Designing a minibinder for a Clostridium MerR family regulator

A surface that mixes aromatic rings with charged side chains poses a chemical problem: a binder has to cover the oily parts without leaving polar groups stranded, cut off from water and from any partner. The target here, a MerR family transcriptional regulator from Clostridium (possibly just one domain of it), presents such a surface to an 88-residue helical minibinder. All structures and binding effects described are computed, and none has been measured.

Target sequence: KELGMSLDEIKEIIQNPNFEKIGDSSSKEAKALAELHKKWLCIYWDKYSKEAHVGVAQMYVYDERFKEYYDKHGDGLAEFLRDAIVEYTRDR

Starting binder sequence: GYSEEELEDLVDDIEHIIAANEYYRYGEPPAELFSDAERRELLRLLRELARLDPEGIDALFVFLAENKDASLEEIKERLRELIAEAAR

The two are predicted to dock like this:
């Protein structure tokens, strides 16, 4: 269900063996991940803000607990997600 | 049902939602995340609800989406309410 999207879809994408191309933040896959993350945040945000989106993504890299939240699913994933979001918001 | 690992992920998900909402509202990450004691209590409540009525977990996340300013105490209060309803 839509409200059951507590990042489960993002986690499943991350755990897919074909996702070993972490590091191409401008790829179609990276853009799709950023879009999915935006969709998830917008369940809880009244209005999308790309500045807030980038800020939250930076928090994932610089706060050890949030970095572990993503990196437990794949080394470097927090940084990849942040880079994907930065590229996504630059293009919009 | 929910495994213990899945229940711990739910605690992390809730903390993540709260932190992202605080960042959205105030422009900075929260000064403090959940303490170990707060995490343990939230896990205990989630475990109890999941055992009694797993669909109550969905209701909790609906509450989070509808109450974006909810504090941890308000979230725990909602959990206790859902547990009481499930126990009837």
């Amino acid at each position: 269900k839509e409200l059951g999207m507590s990042l489960d879809e993002i986690k499943e994408i991350i755990q897919n063996p074909n996702f070993e191309k972490i590091g191409d933040s401008s790829s179609k896959e990276a853009k799709a991940l950023a879009e999915l993350h935006k969709k998830w945040l917008c369940i809880y945000w009244d209005k999308y803000s790309k500045e807030a989106h980038v800020g939250v993504a930076q928090m994932y890299v610089y706060d050890e607990r949030f970095k572990e939240y993503y990196d437990k699913h794949g080394d470097g994933l927090a940084e990849f997600l942040r880079d994907a979001i930065v590229e996504y918001t630059r293009d919009r | 049902g929910y495994s213990e690992e899945e229940l711990e992920d739910l605690v992390d998900d809730i903390e993540h939602i709260i932190a992202a909402n605080e960042y959205y509202r105030y422009g900075e990450p929260p000064a403090e995340l959940f303490s170990d004691a707060e995490r343990r209590e939230l896990l205990r409540l989630l475990r109890e609800l999941a055992r009694l009525d797993p669909e109550g977990i969905d209701a909790l996340f609906v509450f989070l989406a509808e109450n974006k300013d909810a504090s941890l105490e308000e979230i725990k209060e909602r959990l206790r309410e859902l547990i009481a309803e499930a126990a009837r």

The binder lays its first helix across the site, with additional contacts from its loops and third helix. Each step makes one or more edits to the running best, initially the starting design, and is compared with it. Edited residues always belong to the binder, and target residues are identified as such.

What does A65→I do in the third helix? Predicted binding is essentially unchanged. Alanine rests against target Y44, and the larger isoleucine also reaches target I43, but binder V62 loses touch with target L3. One hydrophobic contact seems to be traded for another, and the edit is not kept.

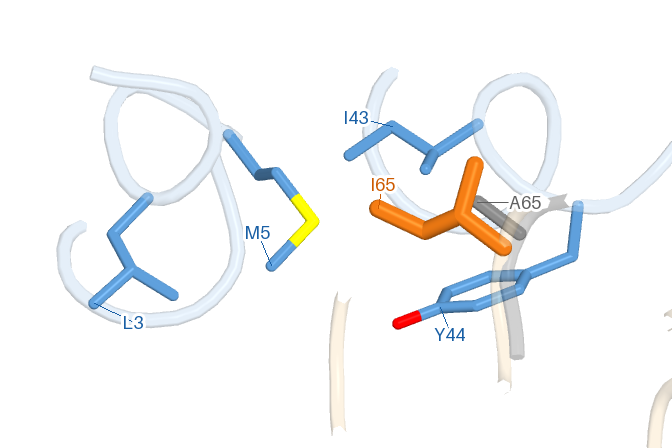
A65→I near target L3, M5, I43 and Y44, with the old side chain in gray, the new one in orange and target residues in blue. Throughout, dashed lines are the polar contacts of just the one model drawn; a bond that most other predictions lack is treated as absent in the text.

How does Y24→W fare in the first helix? It ranks about the same, so tyrosine stays. Both rings lie against target W45 and hydrogen bond to the backbone of target K47. Tryptophan adds contact with target D46 and A52, while binder D13 loses its salt bridge to target K11. The larger ring brings no net advantage.

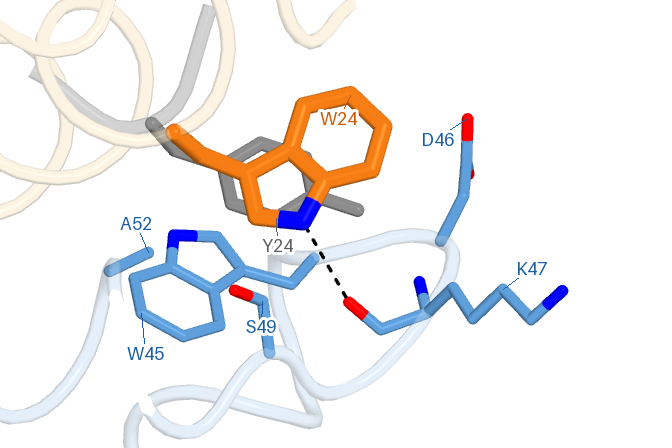
Y24→W beside target W45, D46, K47 and A52.

What follows from Y24→H/L33→V? The pair is expected neither to help nor to hurt and is set aside. Histidine preserves the contact with target W45 and the bond to the K47 backbone. In the loop, leucine leans on target R65 and F66, whereas valine only grazes them, suggesting that this contact is dispensable.

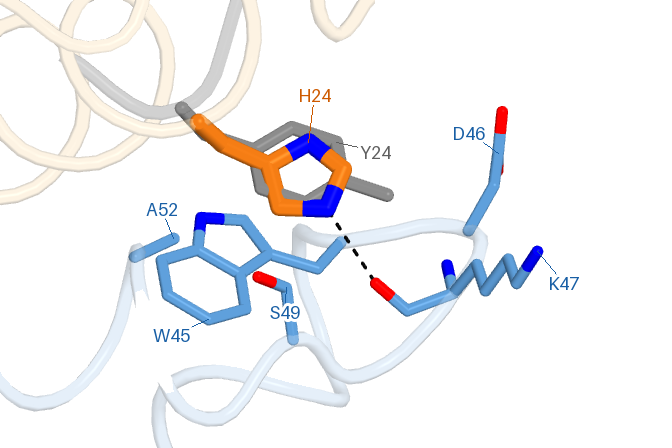
Y24→H beside target W45, K47 and A52.

What is the effect of A19→P/A20→P/L64→V? The variant ranks far worse, and the model cannot place it reliably on the target. Binder A19 normally meets target M59 and F66, while A20 and L64 make only marginal contact. Proline lacks the backbone hydrogen that a helix uses for bonding, so consecutive prolines probably distort the first helix, though the edits are not tested separately.

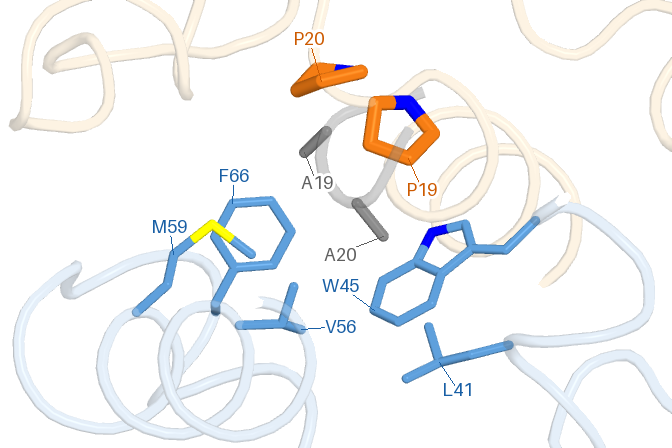
A19→P/A20→P laid onto the earlier design's pose, near target L41, W45, V56, M59 and F66.

How does G1→S/Y23→V/A31→E compare? Predicted binding is greatly improved, and this becomes the running best. Binder positions 1 and 31 have no lasting target contact before or after. At 23, valine retains tyrosine's contacts with target G55 and V56 and adds A52. Binder N21 gains a hydrogen bond to target W45, and binder Y24 reaches target S49 and A52. A compact side chain may let the helix settle closer, but the gain belongs to the edits as a group.

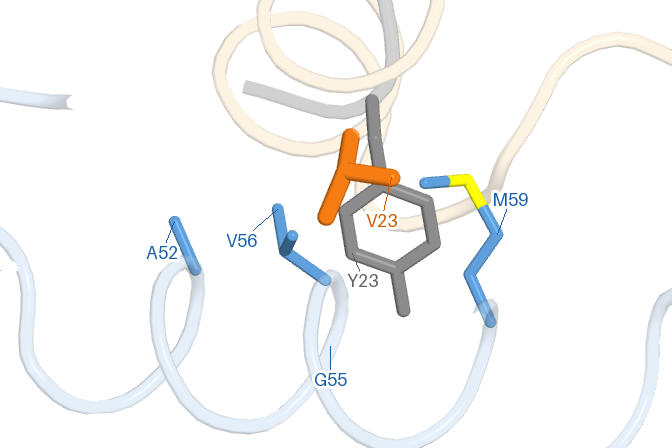
Y23→V facing target A52, G55, V56 and M59.

What happens with I17→Y/K68→F? The design is much less likely to bind, by the model, and is discarded. Isoleucine touches target W40 and Y44, but tyrosine keeps only Y44. In the loop after the third helix, phenylalanine gives up lysine's salt bridge to target D46 and merely brushes target Y44. Neither ring appears to find a fit that repays what it replaces.

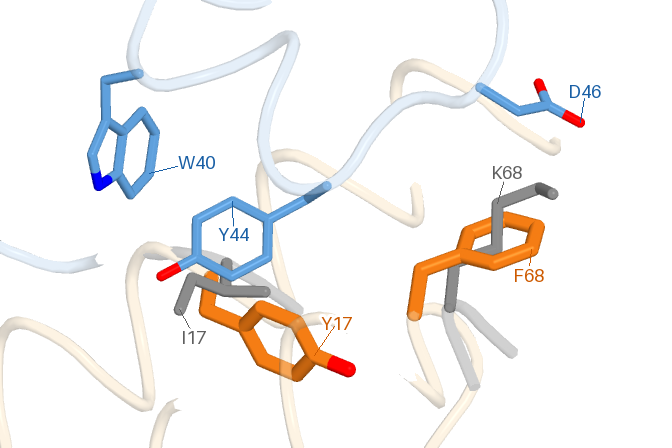
I17→Y/K68→F near target W40, Y44 and D46.

What does A20→V do on the same helix face? It ranks better and is carried forward. Alanine hardly reaches target L41, W45 and V56. Valine nestles against target W40, L41 and V56, with its backbone hydrogen bonding to target W45. Binder H16 also gains a bond to target Y69, although binder N21 loses its bond to W45. The added methyl groups likely fill spare hydrophobic space.

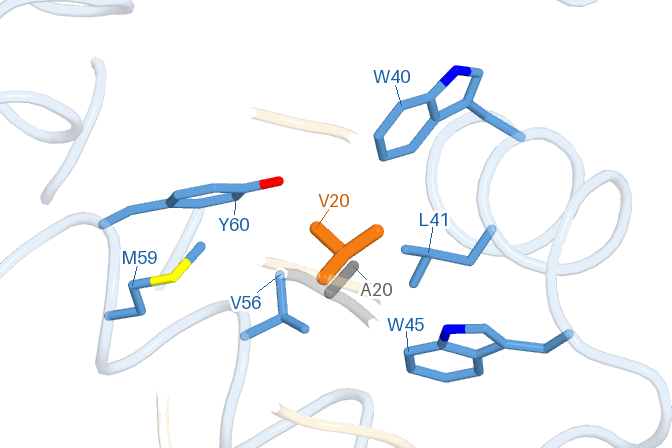
A20→V among target W40, L41, W45 and V56.

Where does V20→A/Y24→N leave the design? Predicted binding stays about level, and the running best stands. Alanine gives up target W40 and L41 but keeps V56. Asparagine, like tyrosine, touches target W45 and bonds to the K47 backbone, and the bond from binder N21 to W45 returns. Such adjustments may offset the missing valine, though the contacts do not settle the matter.

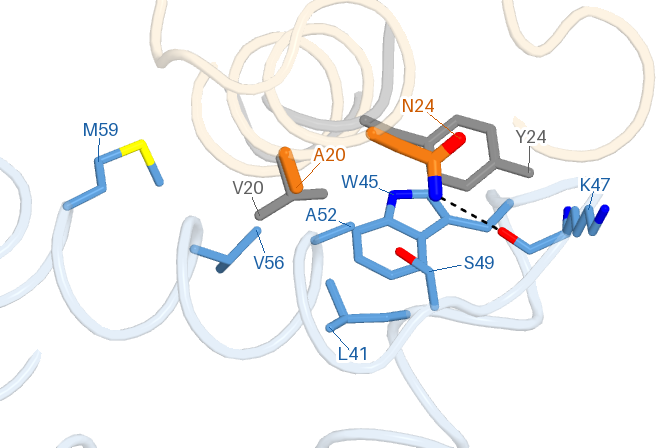
V20→A/Y24→N near target L41, W45, K47 and V56.

How does D13→E/D58→L rank? It comes out about even and is not adopted. Aspartate 13 forms a salt bridge with target K11 and a hydrogen bond with target Y69. The longer glutamate instead bonds to target W40 and touches target G4, apparently a fair exchange. Leucine 58, in the third helix, only skims target K1 and L3.

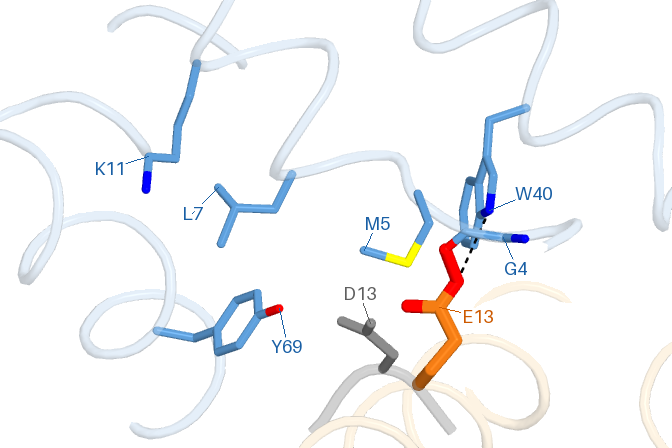
D13→E near target G4, K11, W40 and Y69.

What comes of H16→V/A19→V? Predicted binding is sharply reduced. Histidine sits among target W40, Y60, F66, Y69 and Y70, hydrogen bonding to Y60 and Y69. Valine there retains only W40 and F66, and its side chain cannot form hydrogen bonds. Position 19 keeps its contacts with target M59 and F66, so losing the histidine is the likelier cause. Both edits are dropped.

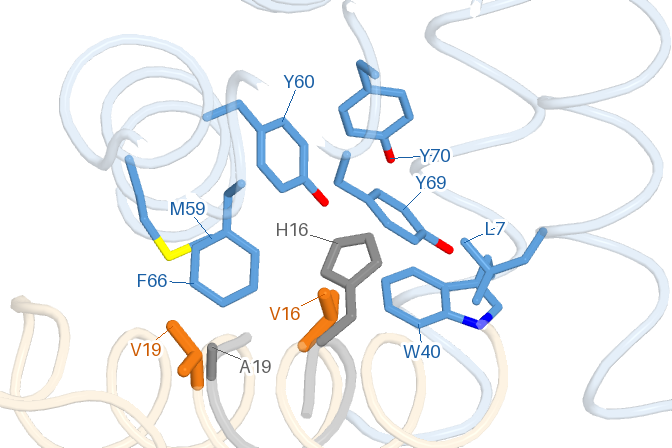
H16→V/A19→V amid target W40, M59, Y60, F66, Y69 and Y70.

What is the result of V23→H/Y24→L/R39→T? The combination is expected to hurt badly and is rejected. Histidine 23 bonds to the backbone of target G55 and reaches M59 but leaves A52. Leucine 24 touches target L41, W45 and V56 but cannot keep the bond to K47. Binder H16 and A19 also lose contacts, hinting at a shifted helix. Threonine 39 removes a positive charge near target R65 in the second helix of the binder, which evidently does not compensate.

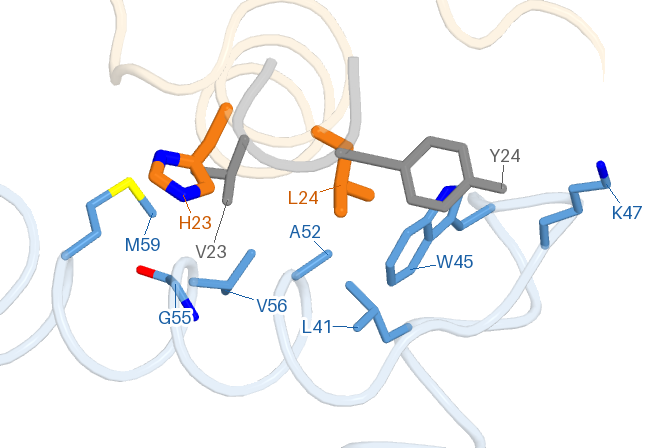
V23→H/Y24→L near target W45, K47, A52, G55, V56 and M59.

How does the design respond to D13→N/I17→H/F61→Y? It ranks far worse, so none is kept. Uncharged asparagine loses aspartate's links to target K11 and Y69. Histidine 17 still meets target Y44, and tyrosine 61 gains a contact with target G4. Salt bridges from binder D9 and D12 to target K72 also disappear. A weakened polar network may be responsible, but so may the less hydrophobic residue at 17.

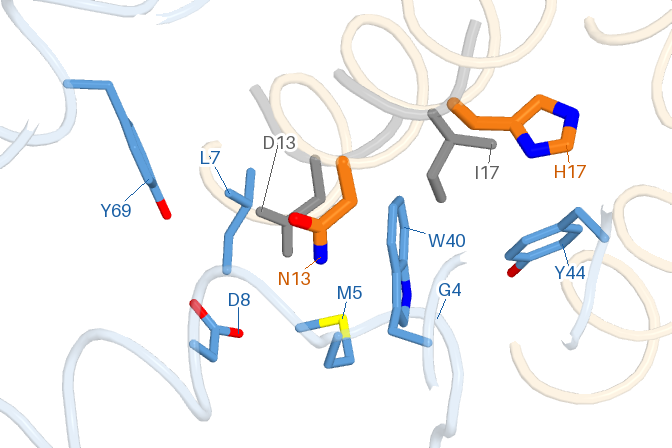
D13→N/I17→H near target G4, L7, D8, Y44 and Y69.

What does D12→M/A19→I/K68→V change? The variant is about as likely to bind, by the model, and is passed over. Methionine exchanges the salt bridge with target K72 for contact with target F66, while keeping Y69. Isoleucine meets target M59 and F66 as alanine does, and valine trades the bridge to target D46 for contact with target Y44. Neither bridge looks essential, and position 19 can evidently accept more bulk.

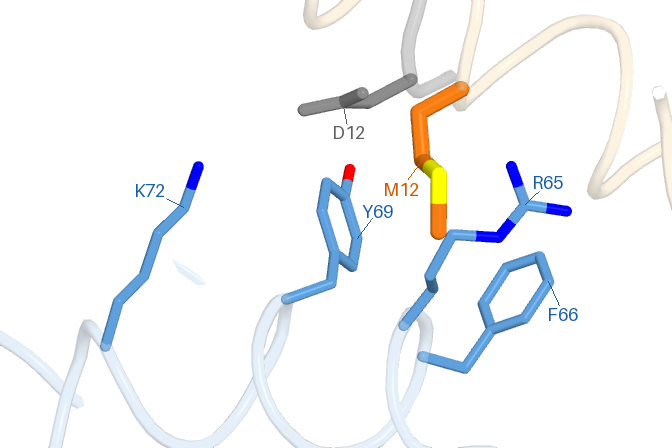
D12→M near target F66, Y69 and K72.

What about E15→L/I17→R? The pair ranks worse and is left behind. Leucine forfeits glutamate's salt bridge to target R65 and scarcely reaches target F66, while binder L33 loses contact with both. Arginine still lies against target Y44, but it brings a charge to an aromatic patch without gaining a salt bridge. Either edit could account for the decline.

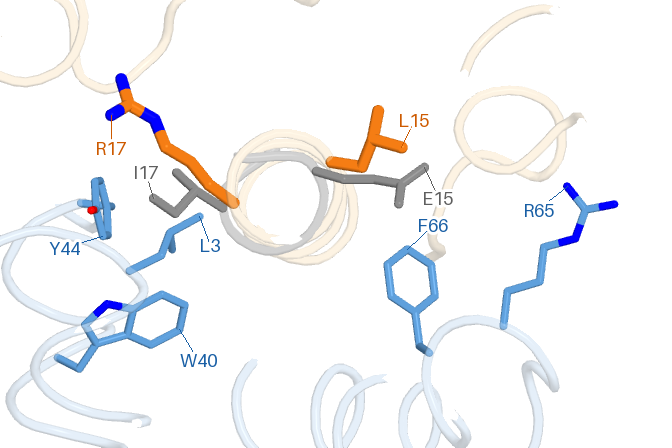
E15→L/I17→R near target W40, Y44, R65 and F66.

How does E15→D/K68→E turn out? Predicted binding hardly moves, and the running best is retained. The shorter aspartate loses the bridge to target R65 and touches target F66. Glutamate 68 rests against target Y44 and puts a negative charge near target D46. Since even this charge reversal is tolerated, these salt bridges probably contribute little.

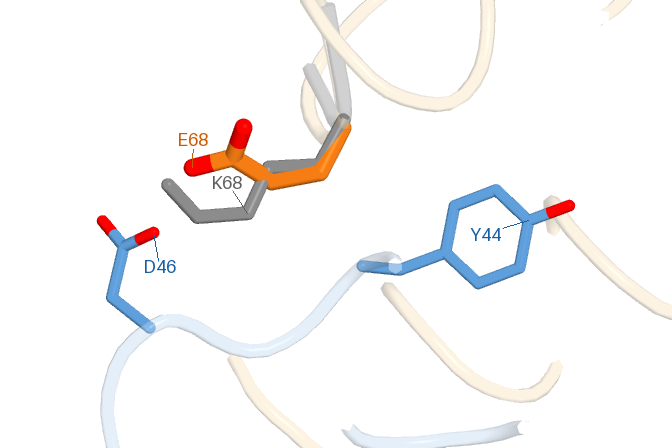
K68→E beside target Y44 and D46.

What is the outcome of D12→P/L33→G? Predicted binding is improved, making this the running best. Proline keeps the contact with target Y69 but loses the bridge to target K72. Glycine sheds most of leucine's contact with target R65 and F66, and the backbones of binder P30 and E32 now hydrogen bond to R65. A more flexible loop may allow those bonds to form. The contacts do not explain why proline is tolerated in this helix, and neither edit is tested alone.

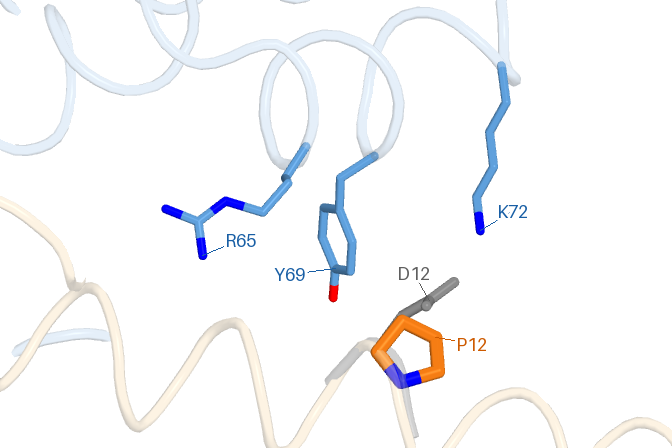
D12→P near target R65, Y69 and K72.

What does N21→Q/L72→V do? The design ranks much as before, so neither edit stays. Glutamine replaces asparagine's hydrogen bond to target W45 with a contact to target Y44, seemingly an even trade. Binder position 72, in the fourth helix, makes no lasting target contact with either side chain.

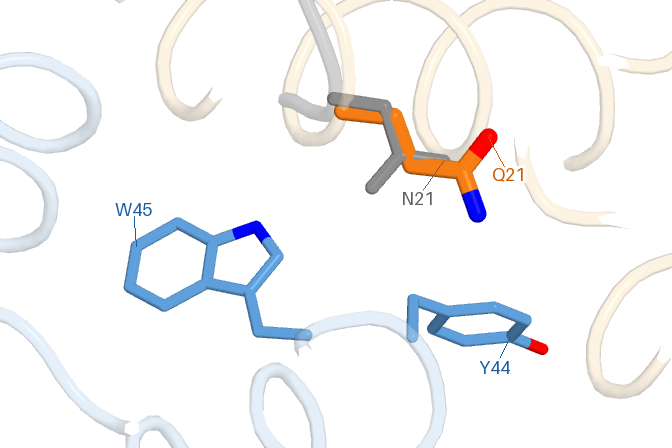
N21→Q beside target Y44 and W45.

How does E32→Q fare in the loop? Predicted binding is effectively unchanged, and glutamate remains. Both residues bond to target R65 through their backbone, which probably explains why the side chain's charge makes so little difference.

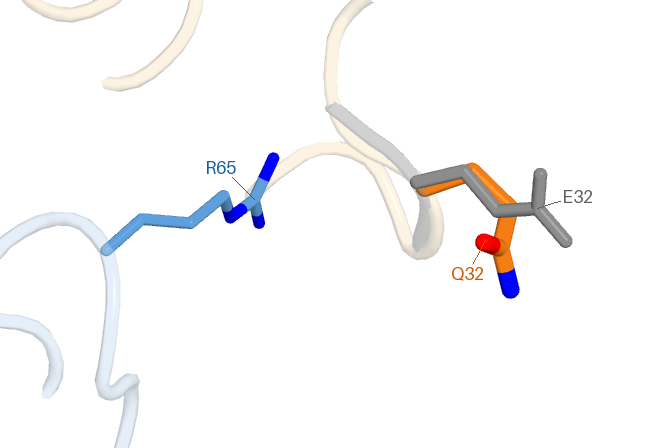
E32→Q beside target R65.

The best design overall carries G1→S/D12→P/A20→V/Y23→V/A31→E/L33→G. It ranks far better than the starting design, and the model is confident in its interface.

Final binder sequence: SYSEEELEDLVPDIEHIIAVNEVYRYGEPPEEGFSDAERRELLRLLRELARLDPEGIDALFVFLAENKDASLEEIKERLRELIAEAAR

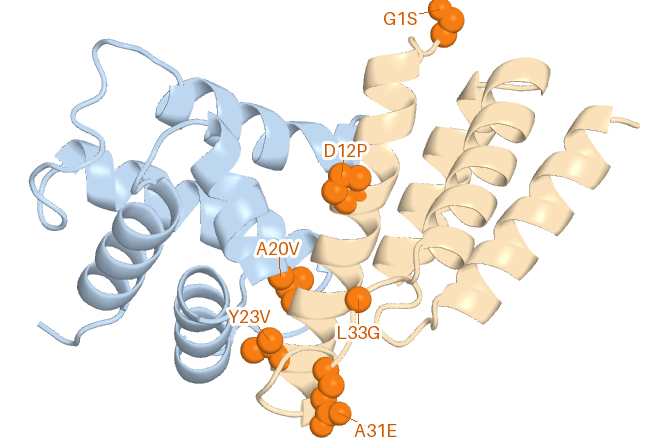
The final complex, with the target in pale blue, the binder in pale orange and side chains that differ from the start as orange spheres.

For this target, the predictions favor an intact first helix with H16 at the center of the interface, where a ring capable of hydrogen bonding suits target W40, Y60, F66, Y69 and Y70. Compact hydrophobic side chains fit alongside it: A19 against target M59 and F66, V20 against target W40, L41 and V56, and V23 against target G55 and V56. Of these, only V20 has a predicted benefit shown in isolation. Isoleucine is the safest choice at binder position 17, beside target Y44, since every variant replacing it ranks worse, though always with other edits present.

Around that core, the predictions favor an acidic residue at binder position 13, a side chain at 24 that can hydrogen bond to the backbone of target K47, and a loop whose backbone can reach target R65. The salt bridges from binder positions 12, 15 and 68 appear replaceable. The changes to avoid, all judged from combined edits, are prolines at 19 and 20, loss of the histidine at 16, aromatic or charged replacements at 17, and a ring at 23 paired with a purely hydrophobic residue at 24.